# Tuning a nanobody against a bacterial pre-16S rRNA nuclease

The starting design is a 123-residue nanobody, and its target is a putative pre-16S rRNA nuclease from bacteria. All structures and binding effects here are a prediction model's informed guesses, not measurements.

Target sequence: MKYLGIDFGLKKVGIAVSEGALAEPFRVIRYKDINTLIGQLIKIIKEEEIEKVVVGVSEGEMGRKSKEFGLSLKKVIDLSVENYDETLSTWEAQKLSIEGGVGRKKRHQFEDAFAASLVLQSYLDNKKNV

Starting nanobody: ELQLVESGGGLVQAGGSLTVSCAASGFTYGIKAMGWSRQAPGKERELVAMITRRGFAEYADTVEGRFTISRDNAKNTLYLQMNSLKPEDTAMYYCVAHQMLYRGGILALEPYWGQGTQVTVSG

Co-folded model of the target and the binder:
């Protein structure tokens, strides 16, 4: 089964993909409005033949916005969209940092795709261990 | 055994061009993402460019428009084409590759580093 993992943000999202058991970082999408983002995701879903979408959900307001995004996406795609607790994704992204203070905002943007891959991988692994 | 070997560094005049490459071997399961970092004397290492296995790239602001990262997945080789070089681009350029691993039950994306190749821009 082919999966798309999403680490949702207000101005950019990290994207990961999996063809089965292993997730990998795919890209970062920068966007101005949600409809443009959804349009780009629909294109990726078709091109990569995605069968299920996993949206990482954090705590607080960002988590609420991520759930709203997942619902908006579900309305326009004919696929399962699941929310997944991404509390683990942020601590694991620390290991991707080269060193503190280097690669300011741009280095963190590279980490968005890595964060999405960690969320998706965690989802896939927990799905097997239930 | 996992190895990253950089090559193509050297001395070049300001405004010139240079391509550095990184050959990866010993990776059994395909490399998830590859990139280039650089470290100038007395400065912190900085990420220059990163590319995913599907070919999507991100660049540092300082090199965007001048540098192009690419990879040949069949050869496990990473390239950085550097155009319009400036003295500020002088640094040791390191190849990095990332793999997803479990260590002690914890999922992590671990970086692996090459030895580096020196790029010196004069003038």
């Amino acid at each position: 089964m082919k999966y798309l993992g999403i680490d949702f943000g207000l101005k950019k999202v990290g994207i990961a993909v999996s063809e089965g058991a292993l997730a990998e970082p795919f890209r970062v999408i920068r966007y101005k409005d949600i409809n443009t983002l959804i349009g780009q995701l629909i294109k990726i879903i078709k091109e990569e033949e995605i069968e299920k979408v996993v949206v990482g959900v954090s705590e607080g307001e960002m988590g609420r916005k991520s759930k709203e995004f997942g619902l908006s996406l579900k309305k326009v795609i004919d696929l399962s969209v699941e929310n997944y607790d991404e509390t683990l994704s942020t601590w694991e992204a620390q290991k991707l940092s080269i060193e503190g203070g280097v690669g300011r905002k741009k280095r963190h943007q590279f980490e968005d795709a890595f964060a999405a891959s960690l969320v998706l991988q965690s989802y896939l692994d927990n799905k097997k261990n239930v | 055994e996992l190895q990253l070997v950089e090559s193509g560094g050297g001395l070049v005049q300001a405004g010139g061009s240079l391509t550095v490459s990184c050959a990866a071997s010993g990776f059994t399961y395909g490399i998830k993402a590859m990139g280039w970092s650089r470290q100038a004397p007395g400065k912190e290492r900085e990420l220059v460019a990163m590319i995913t296995r599907r070919g999507f790239a991100e660049y540092a602001d300082t090199v965007e428009g001048r540098f192009t990262i690419s990879r040949d997945n069949a050869k496990n080789t990473l390239y950085l084409q550097m155009n319009s070089l400036k003295p500020e681009d002088t640094a040791m350029y390191y190849c990095v590759a990332h793999q997803m691993l479990y260590r002690g039950g914890i999922l992590a994306l671990e970086p692996y580093w090459g030895q580096g190749t020196q790029v010196t821009v004069s003038g």

Numbering runs sequentially along each chain rather than following an antibody scheme.

All three binding loops meet the target. In CDR1, K32 lies against target E24 and P25, and A33 against target F114. CDR2 covers target P25 to R27 and F110, while its R53, R54 and E58 form salt bridges. CDR3 follows the target helix carrying F114, L118, Q121 and D125.

Each step mutates the reference, meaning the best design so far, and is judged against it.

Step 1. P111E replaces a CDR3 proline with no stable target contact. It renders the binder far less potent in the prediction, with no reliable pose. Contacts don't explain this, though proline may help shape the loop.

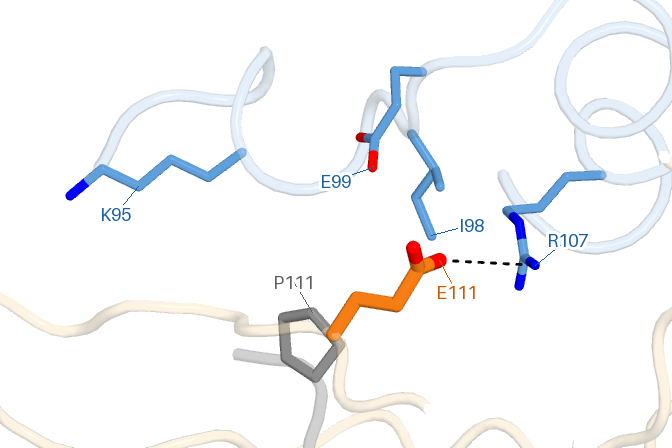
P111E near target I98, E99 and R107, with the old side chain gray, the new one orange and target residues blue. These views use one predicted model apiece and draw its polar contacts as dashes; some don't hold up in repeat predictions, and the text doesn't count them.

Step 2. L107P+P111N changes that proline along with a CDR3 leucine resting on target L118 and Q121. Predicted affinity is compromised, and the binder's placement becomes uncertain. Lost packing or an altered loop backbone could be responsible.

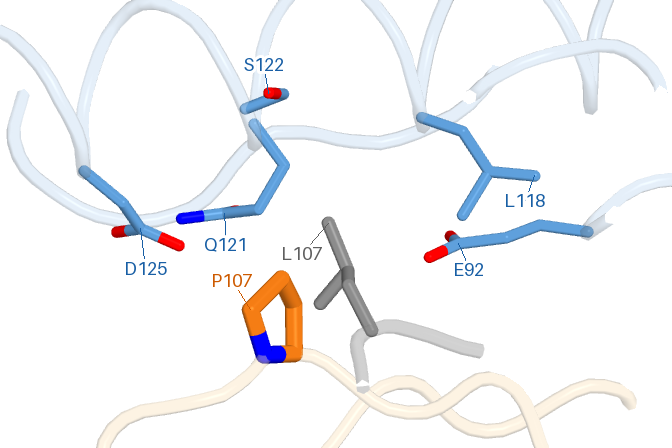
L107P laid onto the reference pose, near target L118 and Q121.

Step 3. F56E+L107K swaps the same leucine and a CDR2 phenylalanine touching target F26 and R27. The pair seems to hurt modelled binding badly, and no convincing pose emerges. Charges probably suit these packing sites poorly, though the two effects can't be separated here.

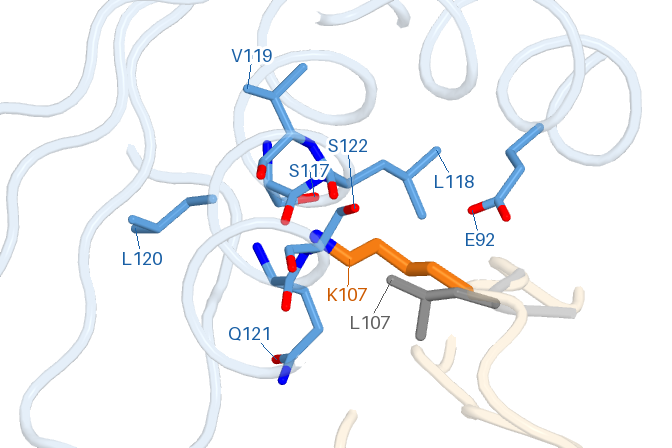
L107K laid onto the reference pose, near target L118, Q121 and S122.

Step 4. Let's talk about Y59D, at a CDR2 position with no consistent target contact. Predicted binding hardly changes. Contacts shuffle elsewhere, but the aspartate also stays unengaged, which may be why its charge is tolerated.

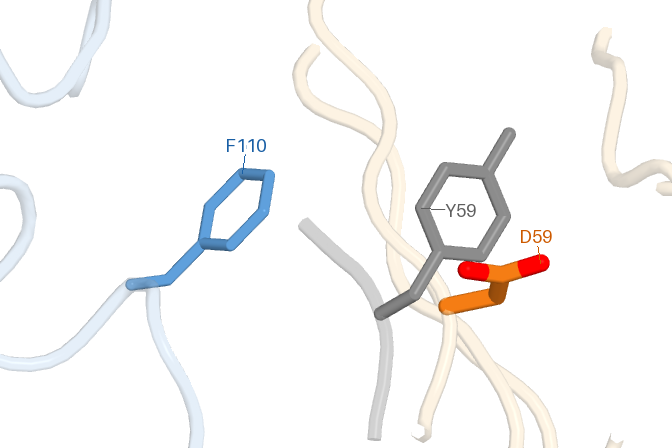
Y59D with target F110.

Step 5. M100Q alters a CDR3 methionine lying against target S117 and Q121. It is predicted to render the binder less potent. Glutamine hydrogen-bonds to the backbone of target A23, but the old packing goes, as does binder Y102's hydrogen bond to target D125. The new bond apparently doesn't repay those losses.

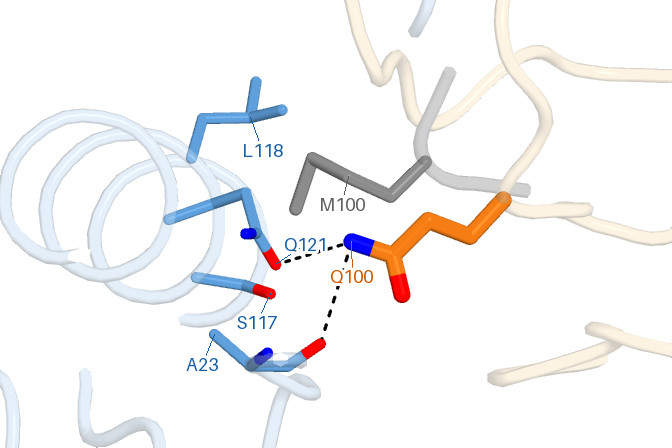
M100Q among target A23, S117, L118 and Q121.

Step 6. Introduced where CDR3 touches target F114, L109I gives improved computed affinity and becomes the reference. Isoleucine keeps that contact, adds target L118 and makes a backbone hydrogen bond to target S97. Branching closer to the backbone may fit this hydrophobic patch better.

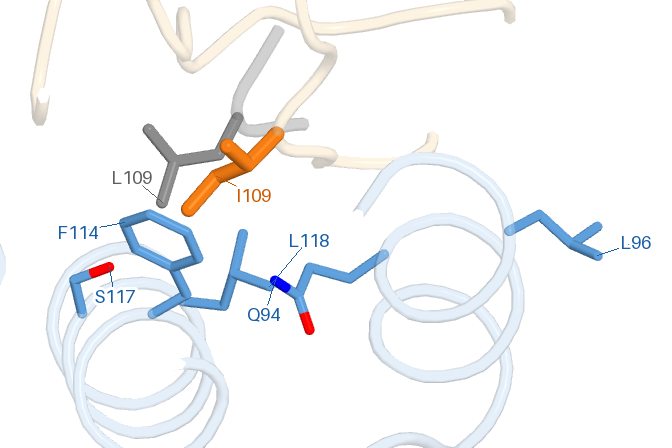
L109I beside target F114 and L118.

Step 7. Y59P removes a tyrosine whose backbone now hydrogen-bonds to target R107. It seems not to matter for modelled binding. Proline makes no lasting contact, suggesting that bond contributes little.

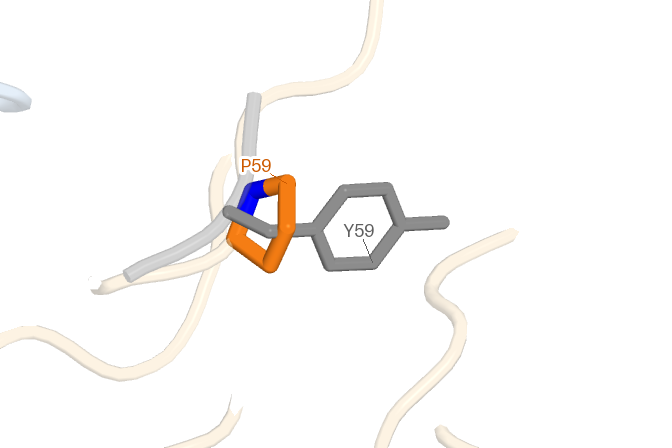
Y59P, with no target residue close enough to draw.

Step 8. Consider K32L, where the lysine touches target E24 and P25 and now hydrogen-bonds to the backbone of target A23. It helps predicted binding and is carried forward. Leucine nestles against target L22, P25 and F114, and binder Y29 also reaches target L22. This largely nonpolar patch seems to prefer a nonpolar partner, even as CDR2 gives up some polar contacts.

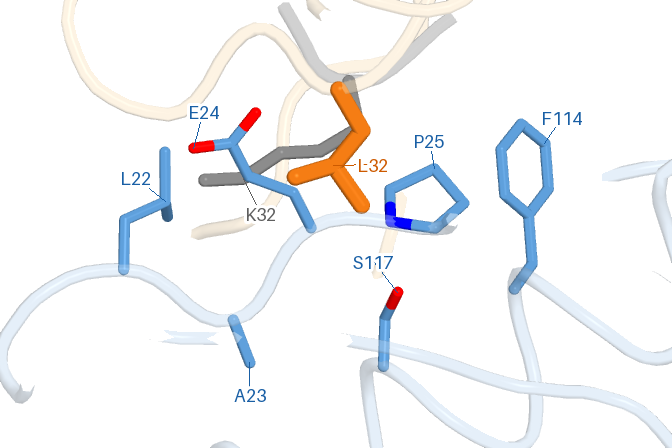
K32L among target L22, E24, P25 and F114.

Step 9. M100Y replaces the methionine, currently against target L118 and Q121. The binder comes out less potent in the model. Tyrosine keeps those contacts, adds target L22 and hydrogen-bonds to target A23 and S117. However, binder Y29 and L32 lose packing, so the ring may gain its contacts at its neighbours' expense.

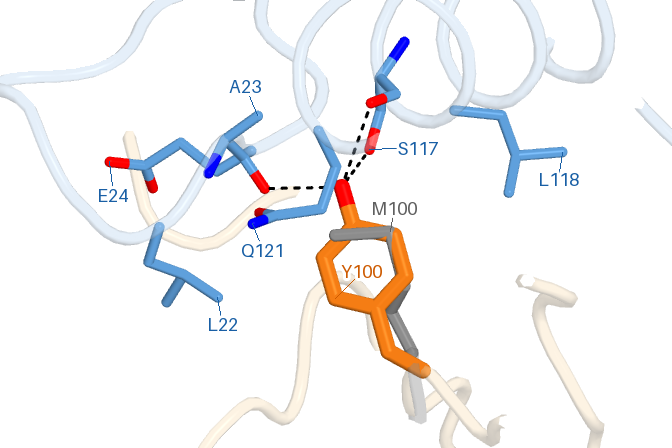
M100Y among target L22, A23, S117 and L118.

Step 10. R53Y exchanges a CDR2 arginine that is salt-bridged to target E24. Expected affinity is severely compromised. Tyrosine still touches the glutamate but cannot pair with its charge, the likely cause of the drop.

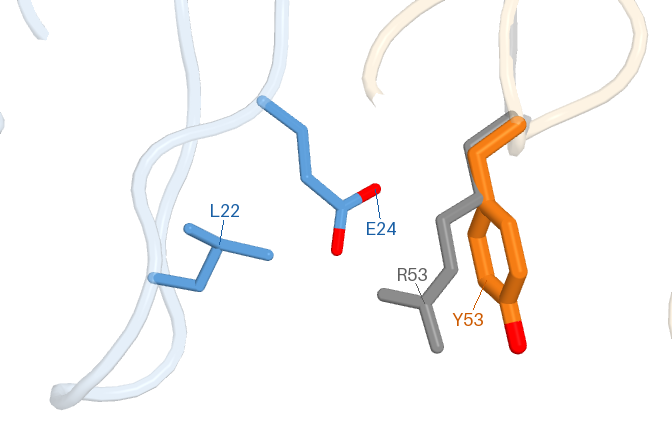
R53Y beside target L22 and E24.

Step 11. I106L, at a CDR3 position that only grazes target T90 and Q94, seems to make little difference to predicted binding. Leucine settles against target T90, a contact probably too peripheral to matter.

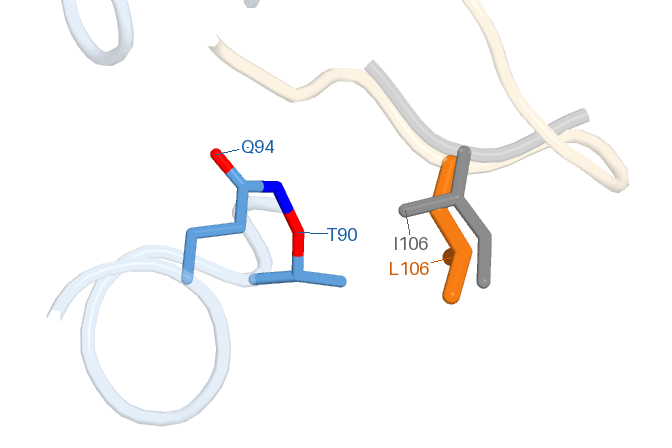
I106L near target T90 and Q94.

Step 12. Let's turn to M50D, at a CDR2 methionine resting on target H108 and F110. It greatly hurts modelled binding. The pose shifts, with aspartate salt-bridging to target K106 and hydrogen-bonding to the backbone of target G103, while binder L32 loses target L22 and F114. These polar gains appear a poor substitute for hydrophobic packing.

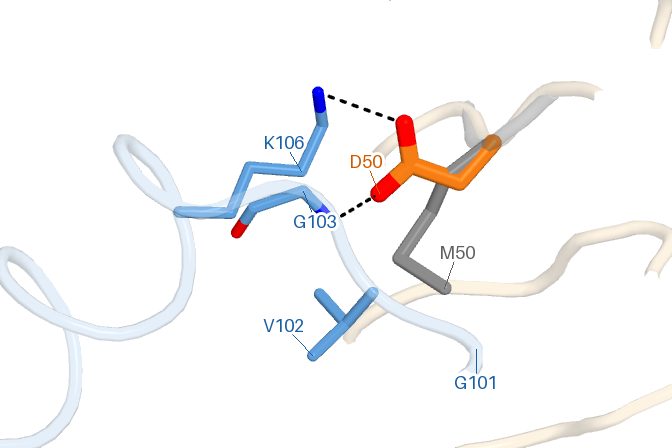
M50D near target V102, G103 and K106, with the old binder laid onto the new pose.

Step 13. R53K revisits the arginine paired with target E24. It leaves the binder about as potent in the prediction. Lysine preserves the salt bridge, so the contrast with tyrosine suggests that positive charge is what counts.

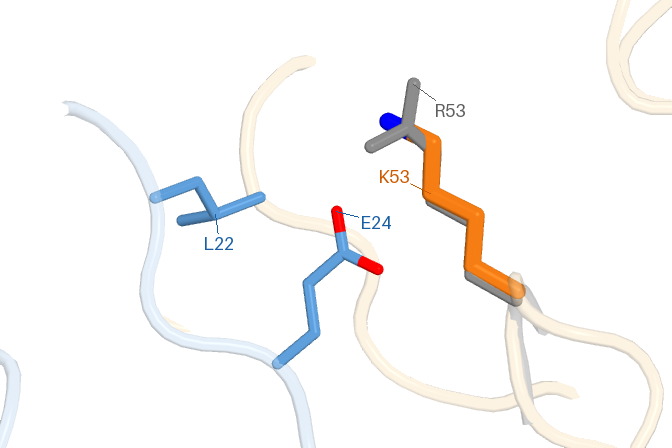
R53K beside target L22 and E24.

Step 14. F56E now comes alone, at a phenylalanine that in this reference just brushes target F110. Computed affinity falls sharply. Glutamate forms a salt bridge with target R27, but the pose moves and binder Y29, L32 and I109 lose contacts. The charge pair may be incompatible with good packing elsewhere.

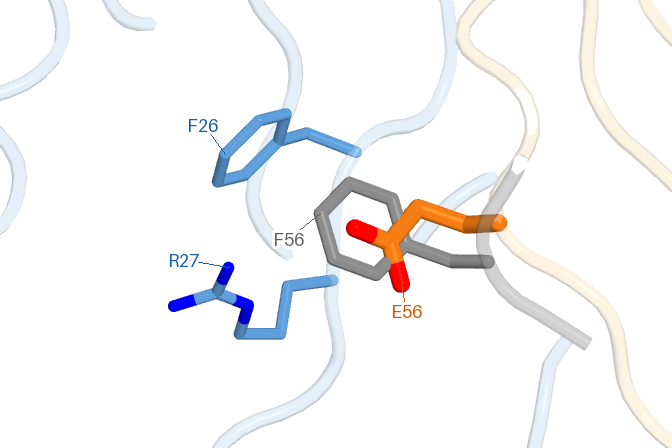
F56E beside target F26 and R27.

Step 15. F56W+H98L changes that phenylalanine and a CDR3 histidine touching target F114. The pair seems to help predicted binding and becomes the reference. Tryptophan spans target F26, R27, F110 and A113, while leucine stays on target F114. The larger ring plausibly fills spare room, but neither mutation is tested alone.

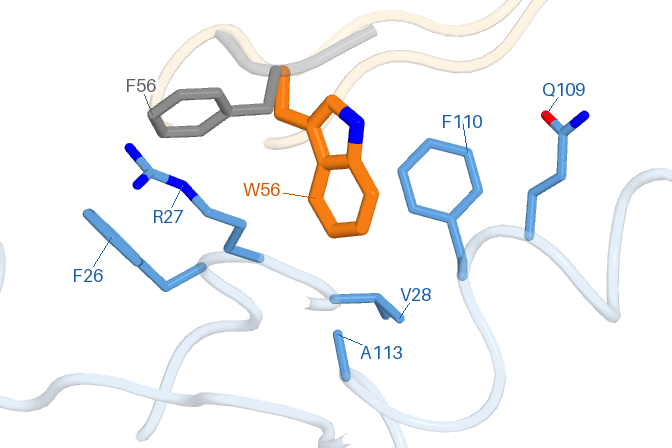
F56W among target F26, R27, F110 and A113.

Step 16. Take W56Y, which puts a smaller ring at that same site between target strand and helix. It hurts modelled binding. Tyrosine only skims target F26, R27 and F110, supporting the idea that tryptophan's breadth matters.

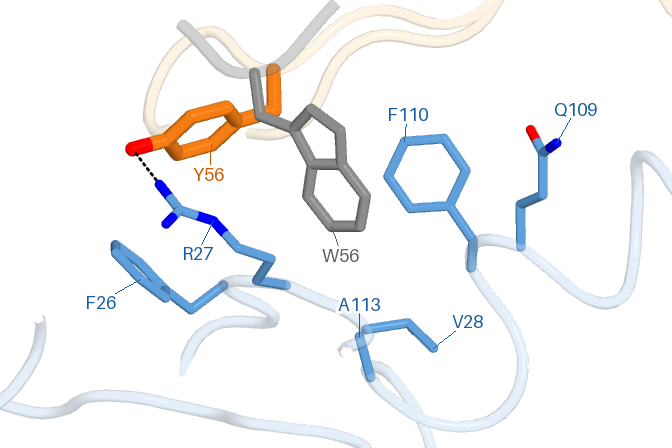
W56Y among target F26, R27, F110 and A113.

Step 17. L98V shortens the leucine on target F114. It renders the binder neither clearly more nor less potent in the model. The pose shifts, and valine touches target L96 and F114 while some contacts elsewhere disappear. Either aliphatic residue seems acceptable.

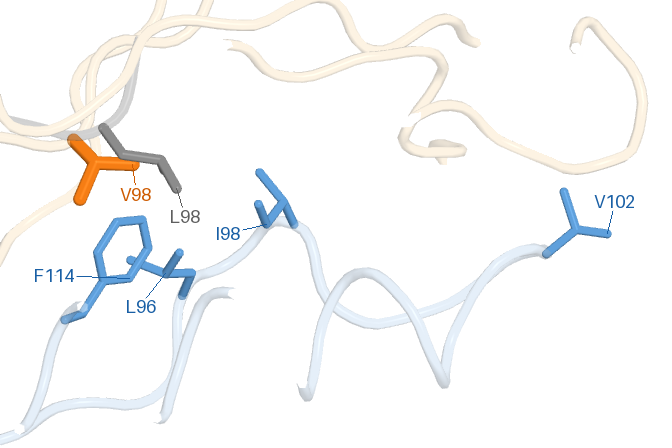
L98V near target L96, I98, V102 and F114.

Step 18. A108S adds a hydroxyl to a CDR3 alanine in faint contact with target S97 and L118. Predicted affinity is essentially conserved. Serine merely grazes target L118, so this side chain probably contributes little.

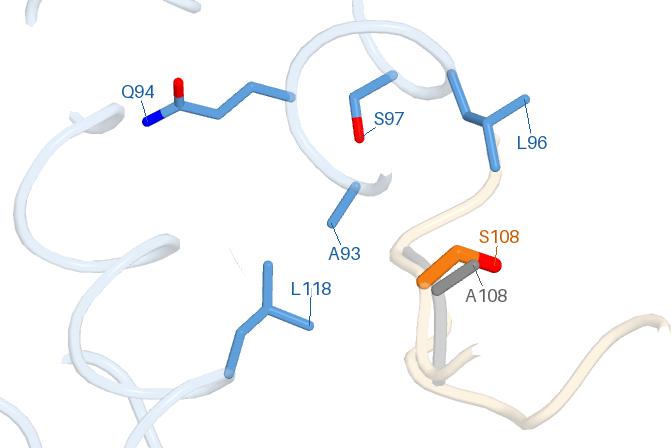
A108S near target Q94, S97 and L118.

The best design overall carries K32L+F56W+H98L+L109I. It is predicted to bind far better than the start, with a confidently modelled interface.

Final nanobody: ELQLVESGGGLVQAGGSLTVSCAASGFTYGILAMGWSRQAPGKERELVAMITRRGWAEYADTVEGRFTISRDNAKNTLYLQMNSLKPEDTAMYYCVALQMLYRGGILAIEPYWGQGTQVTVSG

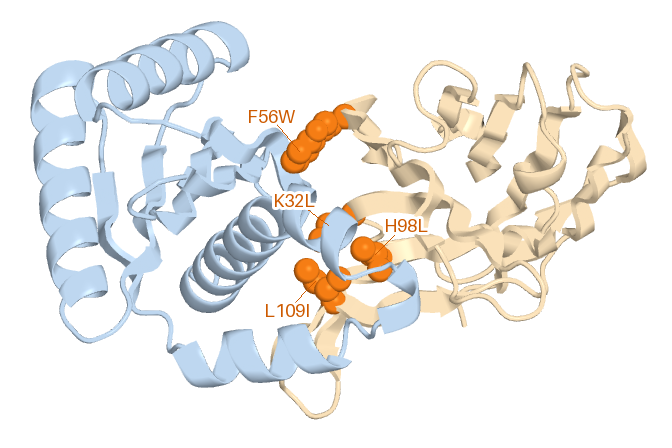
The final complex, with the target pale blue, the binder pale orange and side chains that differ from the start as orange spheres.

What does this target want? The predictions favor hydrophobic coverage around target F114 and L118, with leucine at binder position 32, isoleucine at 109, and leucine or valine at 98. Binder position 100 does better with methionine than with glutamine or tyrosine. Around target F110, they favor methionine at binder position 50 and a broad tryptophan at 56. Opposite target E24, binder position 53 calls for arginine or lysine.

Binder positions 59, 106 and 108 tolerate the changes tried. The predictions argue against acidic residues at binder positions 50, 56 and 111, and more tentatively against replacing binder L107, which changes only in pairs. They also discourage adding a hydrogen bond or salt bridge at the cost of the surrounding packing.